Mutational analysis of a nanobody against a Paracoccaceae antibiotic biosynthesis monooxygenase

Target sequence: MRTVTLSGFLIARSLEEADRIAALLPAHAASTRAEPGCLSFEVWRSQADPVRFAVREVFADRAAFDRHQEALAASPWGRATSGVPRDYRITEGLAPAVLRGPVRPRERE

Starting nanobody (VHH) sequence: QLQLVESGGGLVQAGGSLRLSCTASGSAVKMGWFRQGPGKEREFVASISGVTGSTYYVDSVKGRFTISRDNAKNTLYLQMNSLKSEDTAVYYCAALTIVGGISYWHWGKGTRVTVSS

The site centres on a target loop, Glu35 to Cys38, and the following strand, Leu39 to Glu42, with the helical Arg33 alongside. It extends to Ala60, Asp61 and Ala64, and to the target's nonpolar Leu94, Val98 and Leu99. Residues are numbered sequentially along each chain, not by an antibody scheme.

All structures and changes in binding are computed, with none measured experimentally. Each design mutates the current lead, the best nanobody so far, and its mutations carry forward only if it replaces that lead.

Design 1. S103F replaces a serine that hydrogen-bonds to target Glu42 through both backbone and side chain. The modelled interface deteriorates sharply. The nanobody can no longer be placed reliably, possibly because a phenyl ring has no hydroxyl to offer Glu42 and is too bulky to lie against the strand.

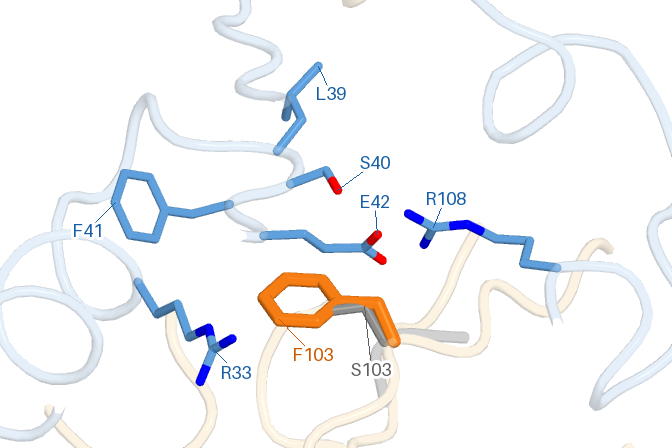
S103F, with the old side chain in gray, the new one in orange and target residues including Arg33, Ser40 and Glu42 in blue. In every panel, a dashed line is a polar contact in that particular model; the text follows the consensus of the predictions, so the two can differ.

Design 2. G101R adds a long, positive side chain where glycine only grazes target Arg33, Glu42 and Trp44. Predicted affinity decreases. The arginine rests against Trp44, but this contact may not repay the loss of glycine's backbone freedom or the cost of placing another positive charge near Arg33.

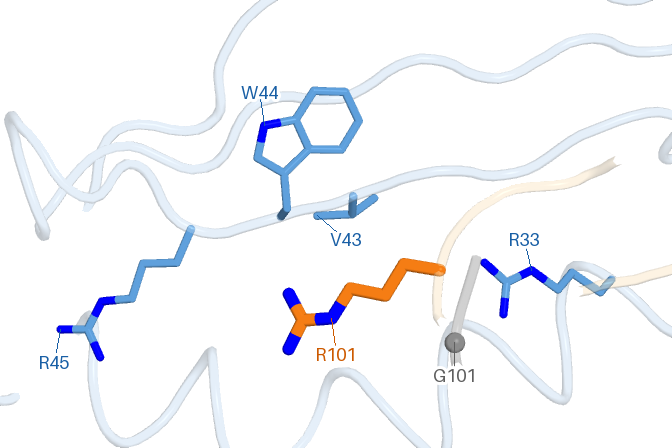
G101R beside target Arg33, Val43, Trp44 and Arg45.

Design 3. W105T exchanges a tryptophan that lies against target Leu39 and Val98 and hydrogen-bonds to the Leu39 backbone. The mutation is predicted to destabilize the complex severely, and no dependable binding geometry emerges. Threonine is probably too small to cover the nonpolar surface that the indole ring spans.

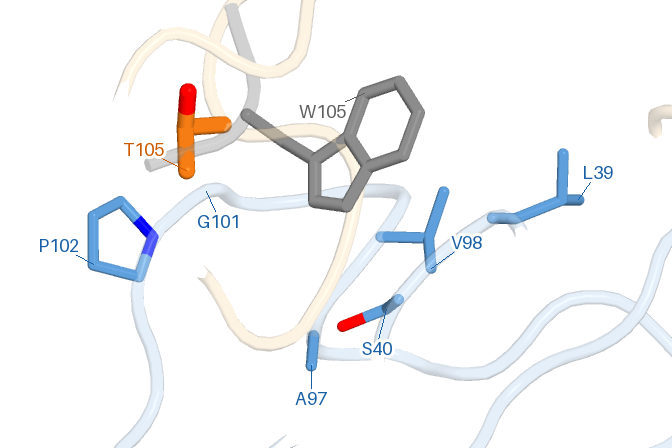
W105T superimposed on the earlier pose, with target Leu39, Ser40 and Val98.

Design 4. Y56L+L96D changes a tyrosine that contacts target Pro36, Gly37, Ala60, Asp61 and Ala64 and hydrogen-bonds to Asp61, along with a leucine that brushes target Leu39. The modelled interaction gets much weaker, and its geometry is uncertain. Either losing the ring and hydroxyl or bringing a carboxylate near Leu39 could be responsible.

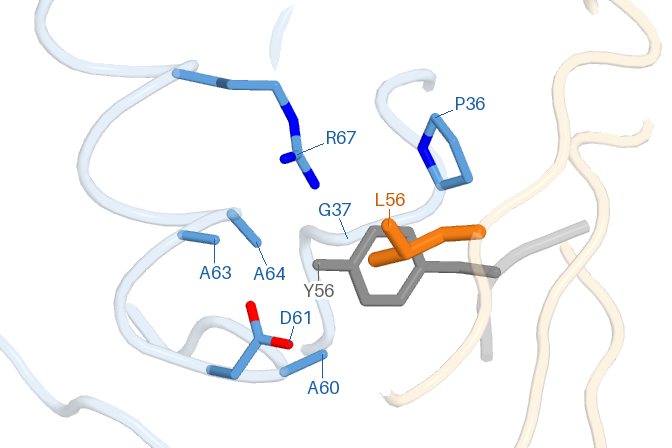
Y56L among target Pro36, Gly37, Ala60, Asp61 and Ala64.

Design 5. S103K puts lysine in place of the serine bonded to target Glu42. Predicted affinity decreases steeply. No trustworthy arrangement of the complex results, even though lysine and glutamate carry opposite charges. Together with S103F, this suggests that compact size matters more here than charge pairing.

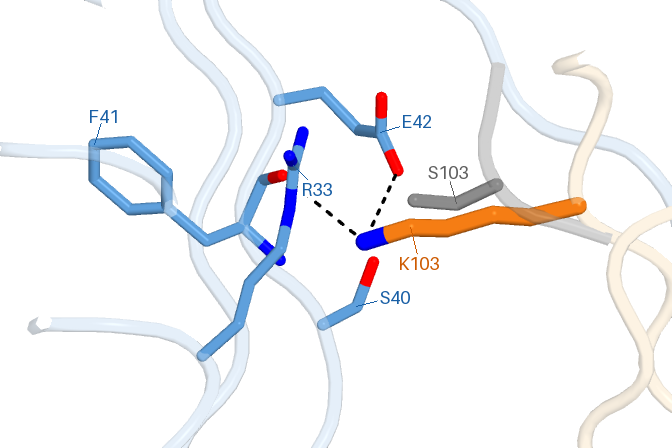
S103K with target Arg33, Ser40, Phe41 and Glu42.

Design 6. S54F+Y56N alters a serine at the edge of target Pro36 and the tyrosine that reaches from Pro36 to Asp61 and Ala64. The modelled interface deteriorates greatly, leaving the new contacts undefined. Asparagine may cover too little of the tyrosine's patch, although crowding by the new phenylalanine is also possible.

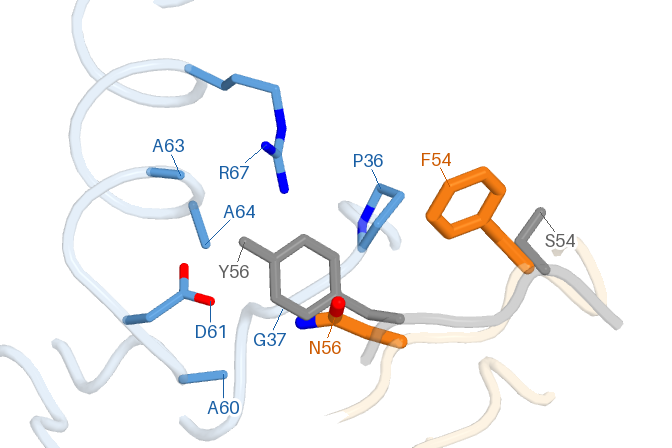
S54F+Y56N near target Pro36, Gly37, Asp61 and Ala64.

Design 7. S49N lengthens a serine that has no persistent contact with the target. Predicted affinity increases, and this design becomes the current lead. Asn49 lightly touches target Arg33 and Ala34, and nanobody Ser103 settles against target Glu42. Nanobody Trp105 and Trp107 lose their hydrogen bonds to the backbone of target Leu39 and Leu99, respectively. The amide's longer reach toward the helix may help, but these mixed changes do not clearly explain the gain.

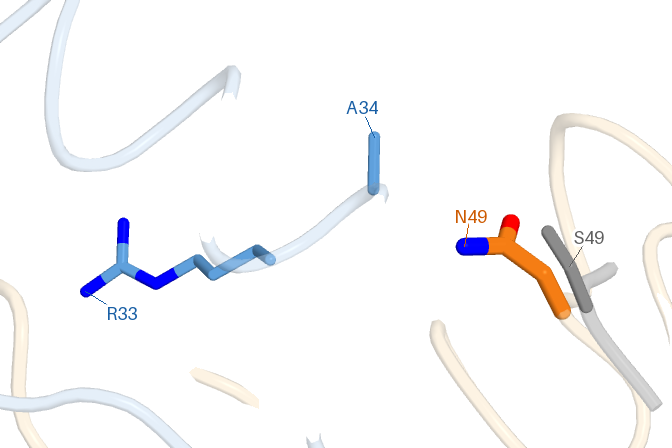
S49N next to target Arg33 and Ala34.

Design 8. N49M swaps that asparagine, in light contact with target Arg33 and Ala34, for a nonpolar side chain. The modelled interaction gets weaker. Methionine leans on Ala34 and hydrogen bonds appear elsewhere, but nanobody Ser103 and Trp105 lose their packing against target Glu42 and Ser40, respectively. An amide may suit the exposed backbone at this helix end better than a thioether does.

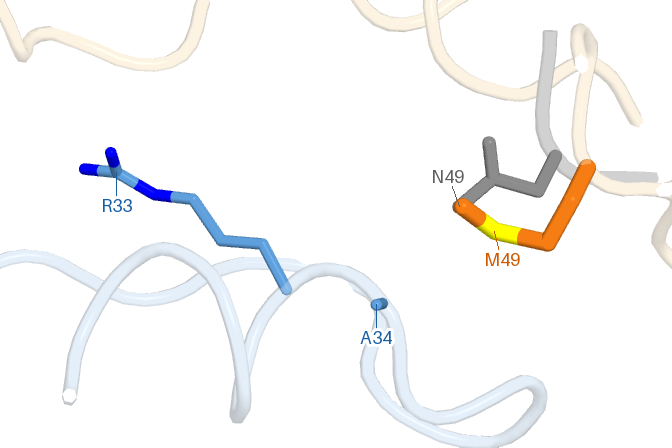
N49M next to target Arg33 and Ala34.

Design 9. S47A+Y56R replaces a serine now only skimming target Pro36 and Leu39, and the tyrosine, which in this lead hydrogen-bonds to target Arg67 as well as Asp61. The pair is predicted to destabilize the complex strongly, with no reliable placement of the nanobody. Arginine could pair with Asp61 but may fit the proline and alanines poorly. The effect of S47A cannot be separated out.

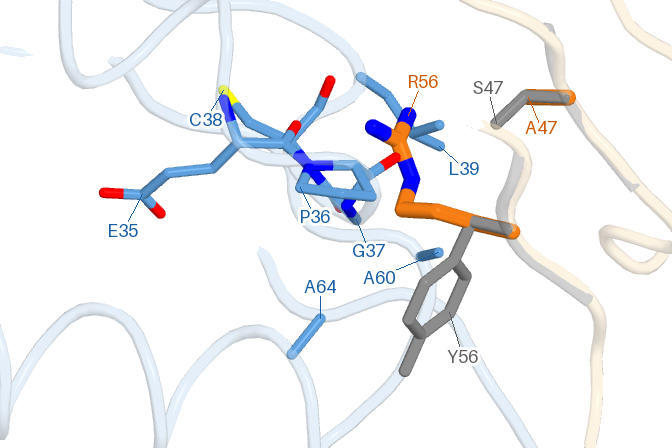
S47A+Y56R overlaid on the earlier pose, with target Pro36, Gly37, Leu39, Ala60 and Ala64.

Design 10. K30I+G101E changes a lysine that hydrogen-bonds to the backbone of target Glu35 and Cys38, and a glycine bordering target Arg33, Phe41 and Glu42. A large decrease in predicted affinity follows, and the binding mode is unresolved. Isoleucine's side chain cannot donate hydrogen bonds to the loop's carbonyls, a plausible cause, though the glutamate may also contribute.

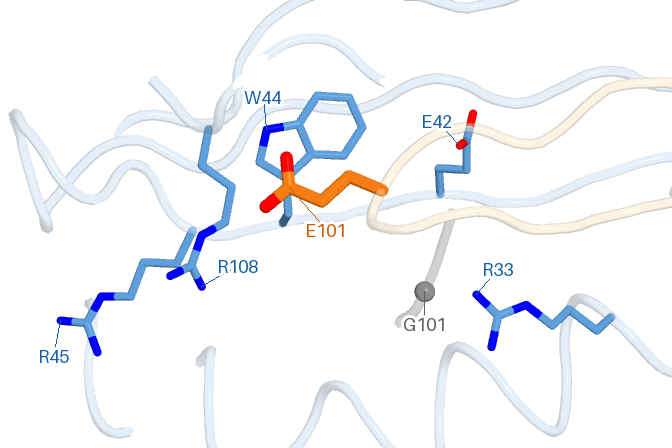
G101E overlaid on the earlier pose, with target Arg33, Glu42, Trp44 and Arg45.

Design 11. Y56V+I102L substitutes the tyrosine lying across target Pro36, Asp61 and Ala64, and an isoleucine in contact with target Trp44 and Pro105. The modelled interaction becomes far weaker, and no contacts can be assigned with confidence. Since I102L is conservative, suspicion falls on the missing aromatic ring, although neither mutation is tested alone.

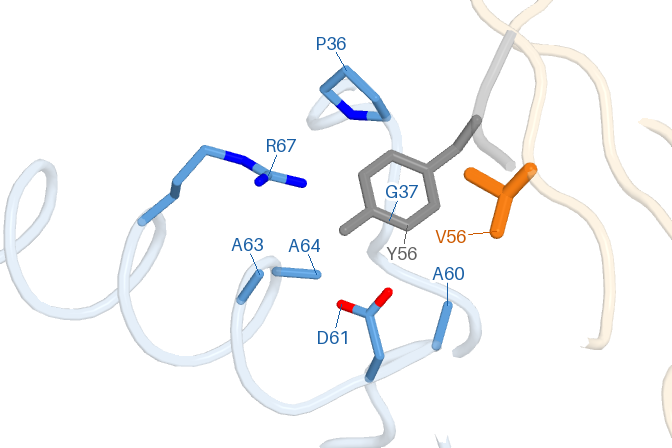
Y56V among target Pro36, Asp61, Ala64 and Arg67.

Design 12. Y104G removes a side chain that in this lead makes only glancing contact with target Pro105. The modelled interface deteriorates markedly. The glycine sits loosely by target Gly101 and Pro102, nanobody Trp107 loses contact with target Leu94, and nanobody Ser103 and Trp105 regain hydrogen bonds. These contacts hardly explain so large an effect, and the tyrosine may instead help hold its own loop in shape.

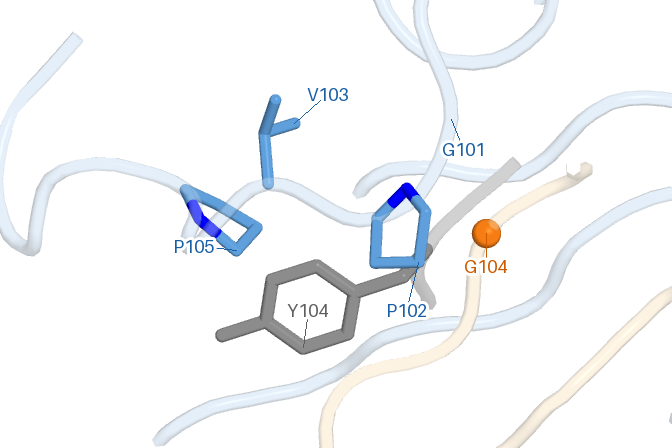
Y104G with target Gly101, Pro102, Val103 and Pro105.

Design 13. V29Y+S103T enlarges a valine with no lasting target contact and adds a methyl group to the serine lying against target Glu42. The modelled interface improves, and both mutations join S49N in the current lead. Tyr29 hydrogen-bonds to the backbone of target Leu39. Thr103 keeps its backbone bond to Glu42, fits against both Glu42 and target Ser40, and hydrogen-bonds to the latter. Nanobody Leu96 and Trp105 also gain packing against target Leu39 and Leu94, respectively. A closer fit along the strand is the likely reason, with each mutation's share unknown.

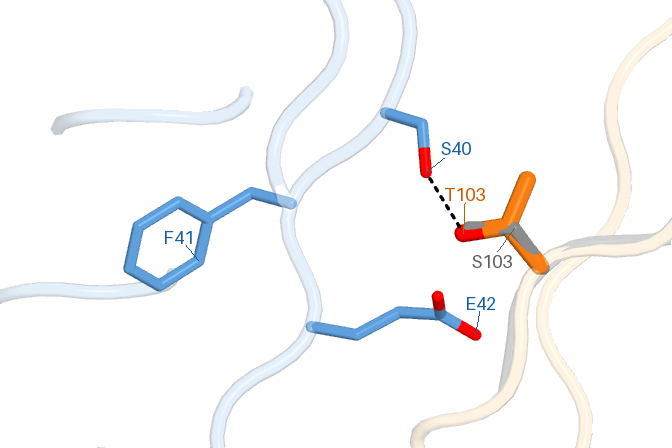
S103T beside target Ser40, Phe41 and Glu42.

Design 14. L96A shortens the leucine now resting on target Leu39. Predicted affinity decreases substantially. Alanine makes no sustained target contact, and despite some new contacts elsewhere, nanobody Tyr29 and Thr103 lose their hydrogen bonds to target Leu39 and Ser40, respectively. The leucine probably both buries Leu39 and supports neighbouring contacts with the strand.

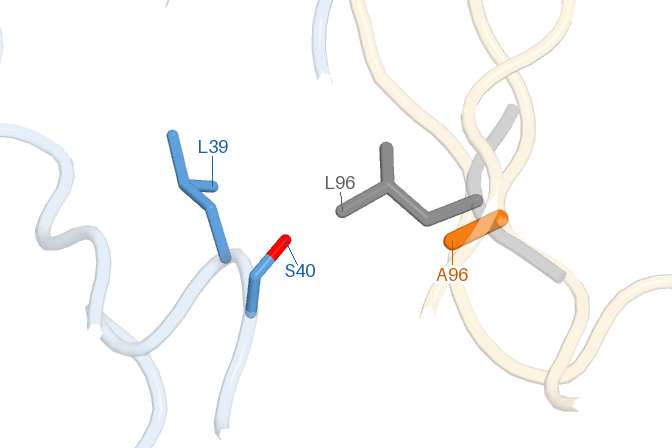
L96A with target Leu39 and Ser40.

Design 15. T52G removes the side chain of a threonine that has no regular contact with the target. The mutation is predicted to stabilize the complex and is kept in the current lead. Gly52 also stays clear of the target, but nanobody Ser47 and Asn49 gain hydrogen bonds to the backbone of target Pro36 and Ala34, respectively, and nanobody Lys30 closes against target Cys38. Glycine may let its loop adopt a shape that positions these residues better.

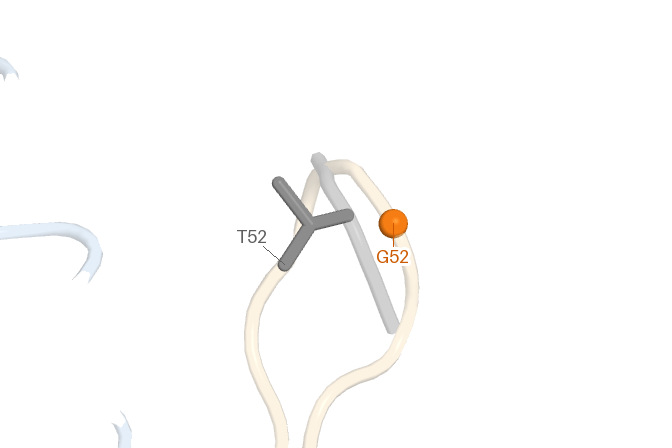
T52G, with no target residue near enough to be drawn.

Design 16. Y29P+Y104L replaces two tyrosines, the first touching target Arg33 and bonding to the Leu39 backbone, the second now lying on target Pro102. The modelled interaction gets much weaker. Neither new residue holds a target contact, the nanobody shifts, and the salt bridge from its Glu41 to target Arg2 breaks. Loss of either ring, or proline's constraint on the backbone, could account for this.

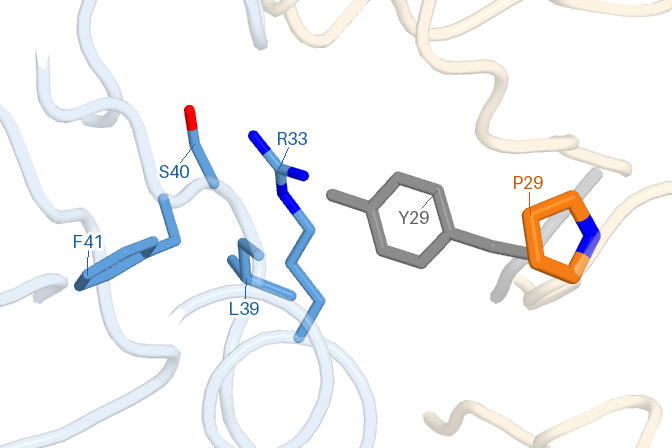
Y29P with target Arg33, Leu39, Ser40 and Phe41.

Design 17. L96A+I102S trims the leucine on target Leu39 and an isoleucine that now just reaches target Glu42. The modelled interface deteriorates severely. Ala96 loses contact, Ser102 makes only faint ones, and nanobody Tyr29 again loses its bond to Leu39. Given design 14, L96A may be sufficient to explain the result.

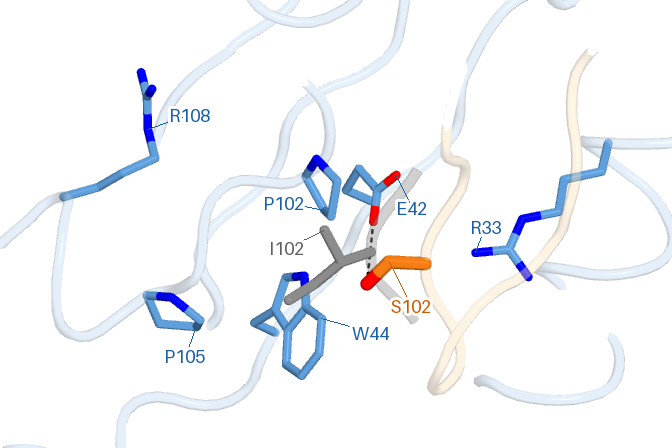
I102S near target Arg33, Glu42, Trp44 and Pro102.

Design 18. T103R replaces the threonine that fits against target Ser40 and Glu42 and bonds to Glu42 through its backbone. Predicted affinity decreases sharply. The arginine forms a backbone-to-backbone hydrogen bond with target Val103 but lies against the positive target Arg33, which loses contacts with nanobody Tyr29 and Lys30. As with phenylalanine and lysine, bulk is the likely problem, here compounded by charge repulsion.

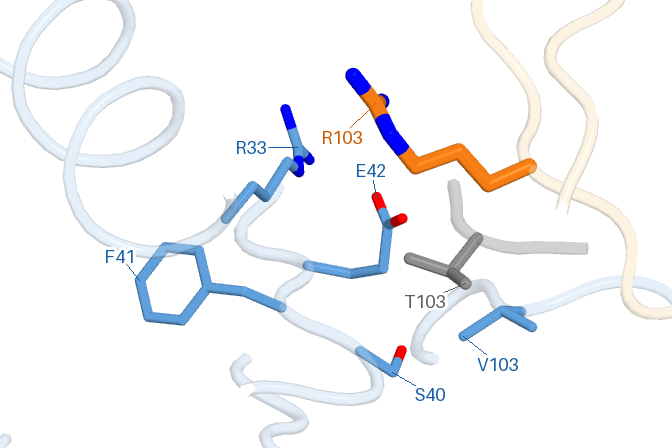
T103R with target Arg33, Ser40, Glu42 and Val103.

Design 19. I98V+Y104R changes the isoleucine touching target Arg33 and the tyrosine on target Pro102. Together they are predicted to destabilize the complex greatly. The valine still reaches Arg33, whereas the arginine finds no stable partner, and nanobody Trp105 and Trp107 both lose contact with target Leu94. The resemblance to Y104G points to loss of the tyrosine, without excluding a cost from I98V.

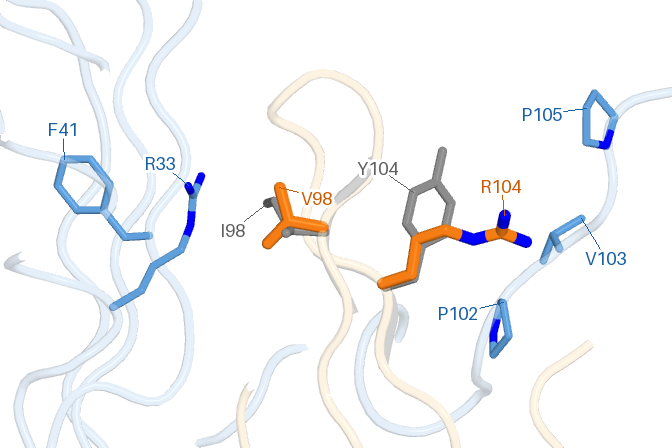
I98V+Y104R with target Arg33, Phe41, Pro102 and Pro105.

The best design overall is design 15, which carries V29Y+S49N+T52G+S103T. Its modelled interaction is much stronger than that of the starting nanobody, and its interface is predicted with confidence.

Final nanobody sequence: QLQLVESGGGLVQAGGSLRLSCTASGSAYKMGWFRQGPGKEREFVASINGVGGSTYYVDSVKGRFTISRDNAKNTLYLQMNSLKSEDTAVYYCAALTIVGGITYWHWGKGTRVTVSS

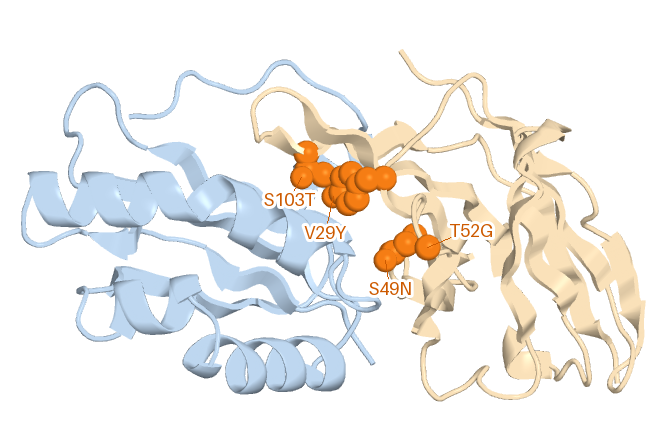
The final complex, with the target in pale blue, the nanobody in pale orange and side chains that differ from the start as orange spheres.

The predictions favor a binder that covers target Leu39, Leu94, Val98 and Leu99 with large nonpolar side chains. Nanobody Leu96 and Trp105 have the clearest support, since shrinking either alone is very costly, and Phe34, Phe44 and Trp107 share that surface. Tyrosine is favored at nanobody position 104, by target Pro102, and apparently at 56, between target Pro36 and Asp61, although position 56 is only ever changed alongside another.

The favored polar contacts are largely hydrogen bonds to the target backbone from Arg33 to Leu39, made by nanobody Tyr29, Lys30, Ser47 and Asn49, with Gly52 seemingly helping indirectly. Nanobody position 103 suits a small hydroxyl-bearing residue, serine or threonine, against target Glu42. The predictions argue against bulky side chains at 103, methionine at 49, and added positive charge at 101 or 103 near target Arg33.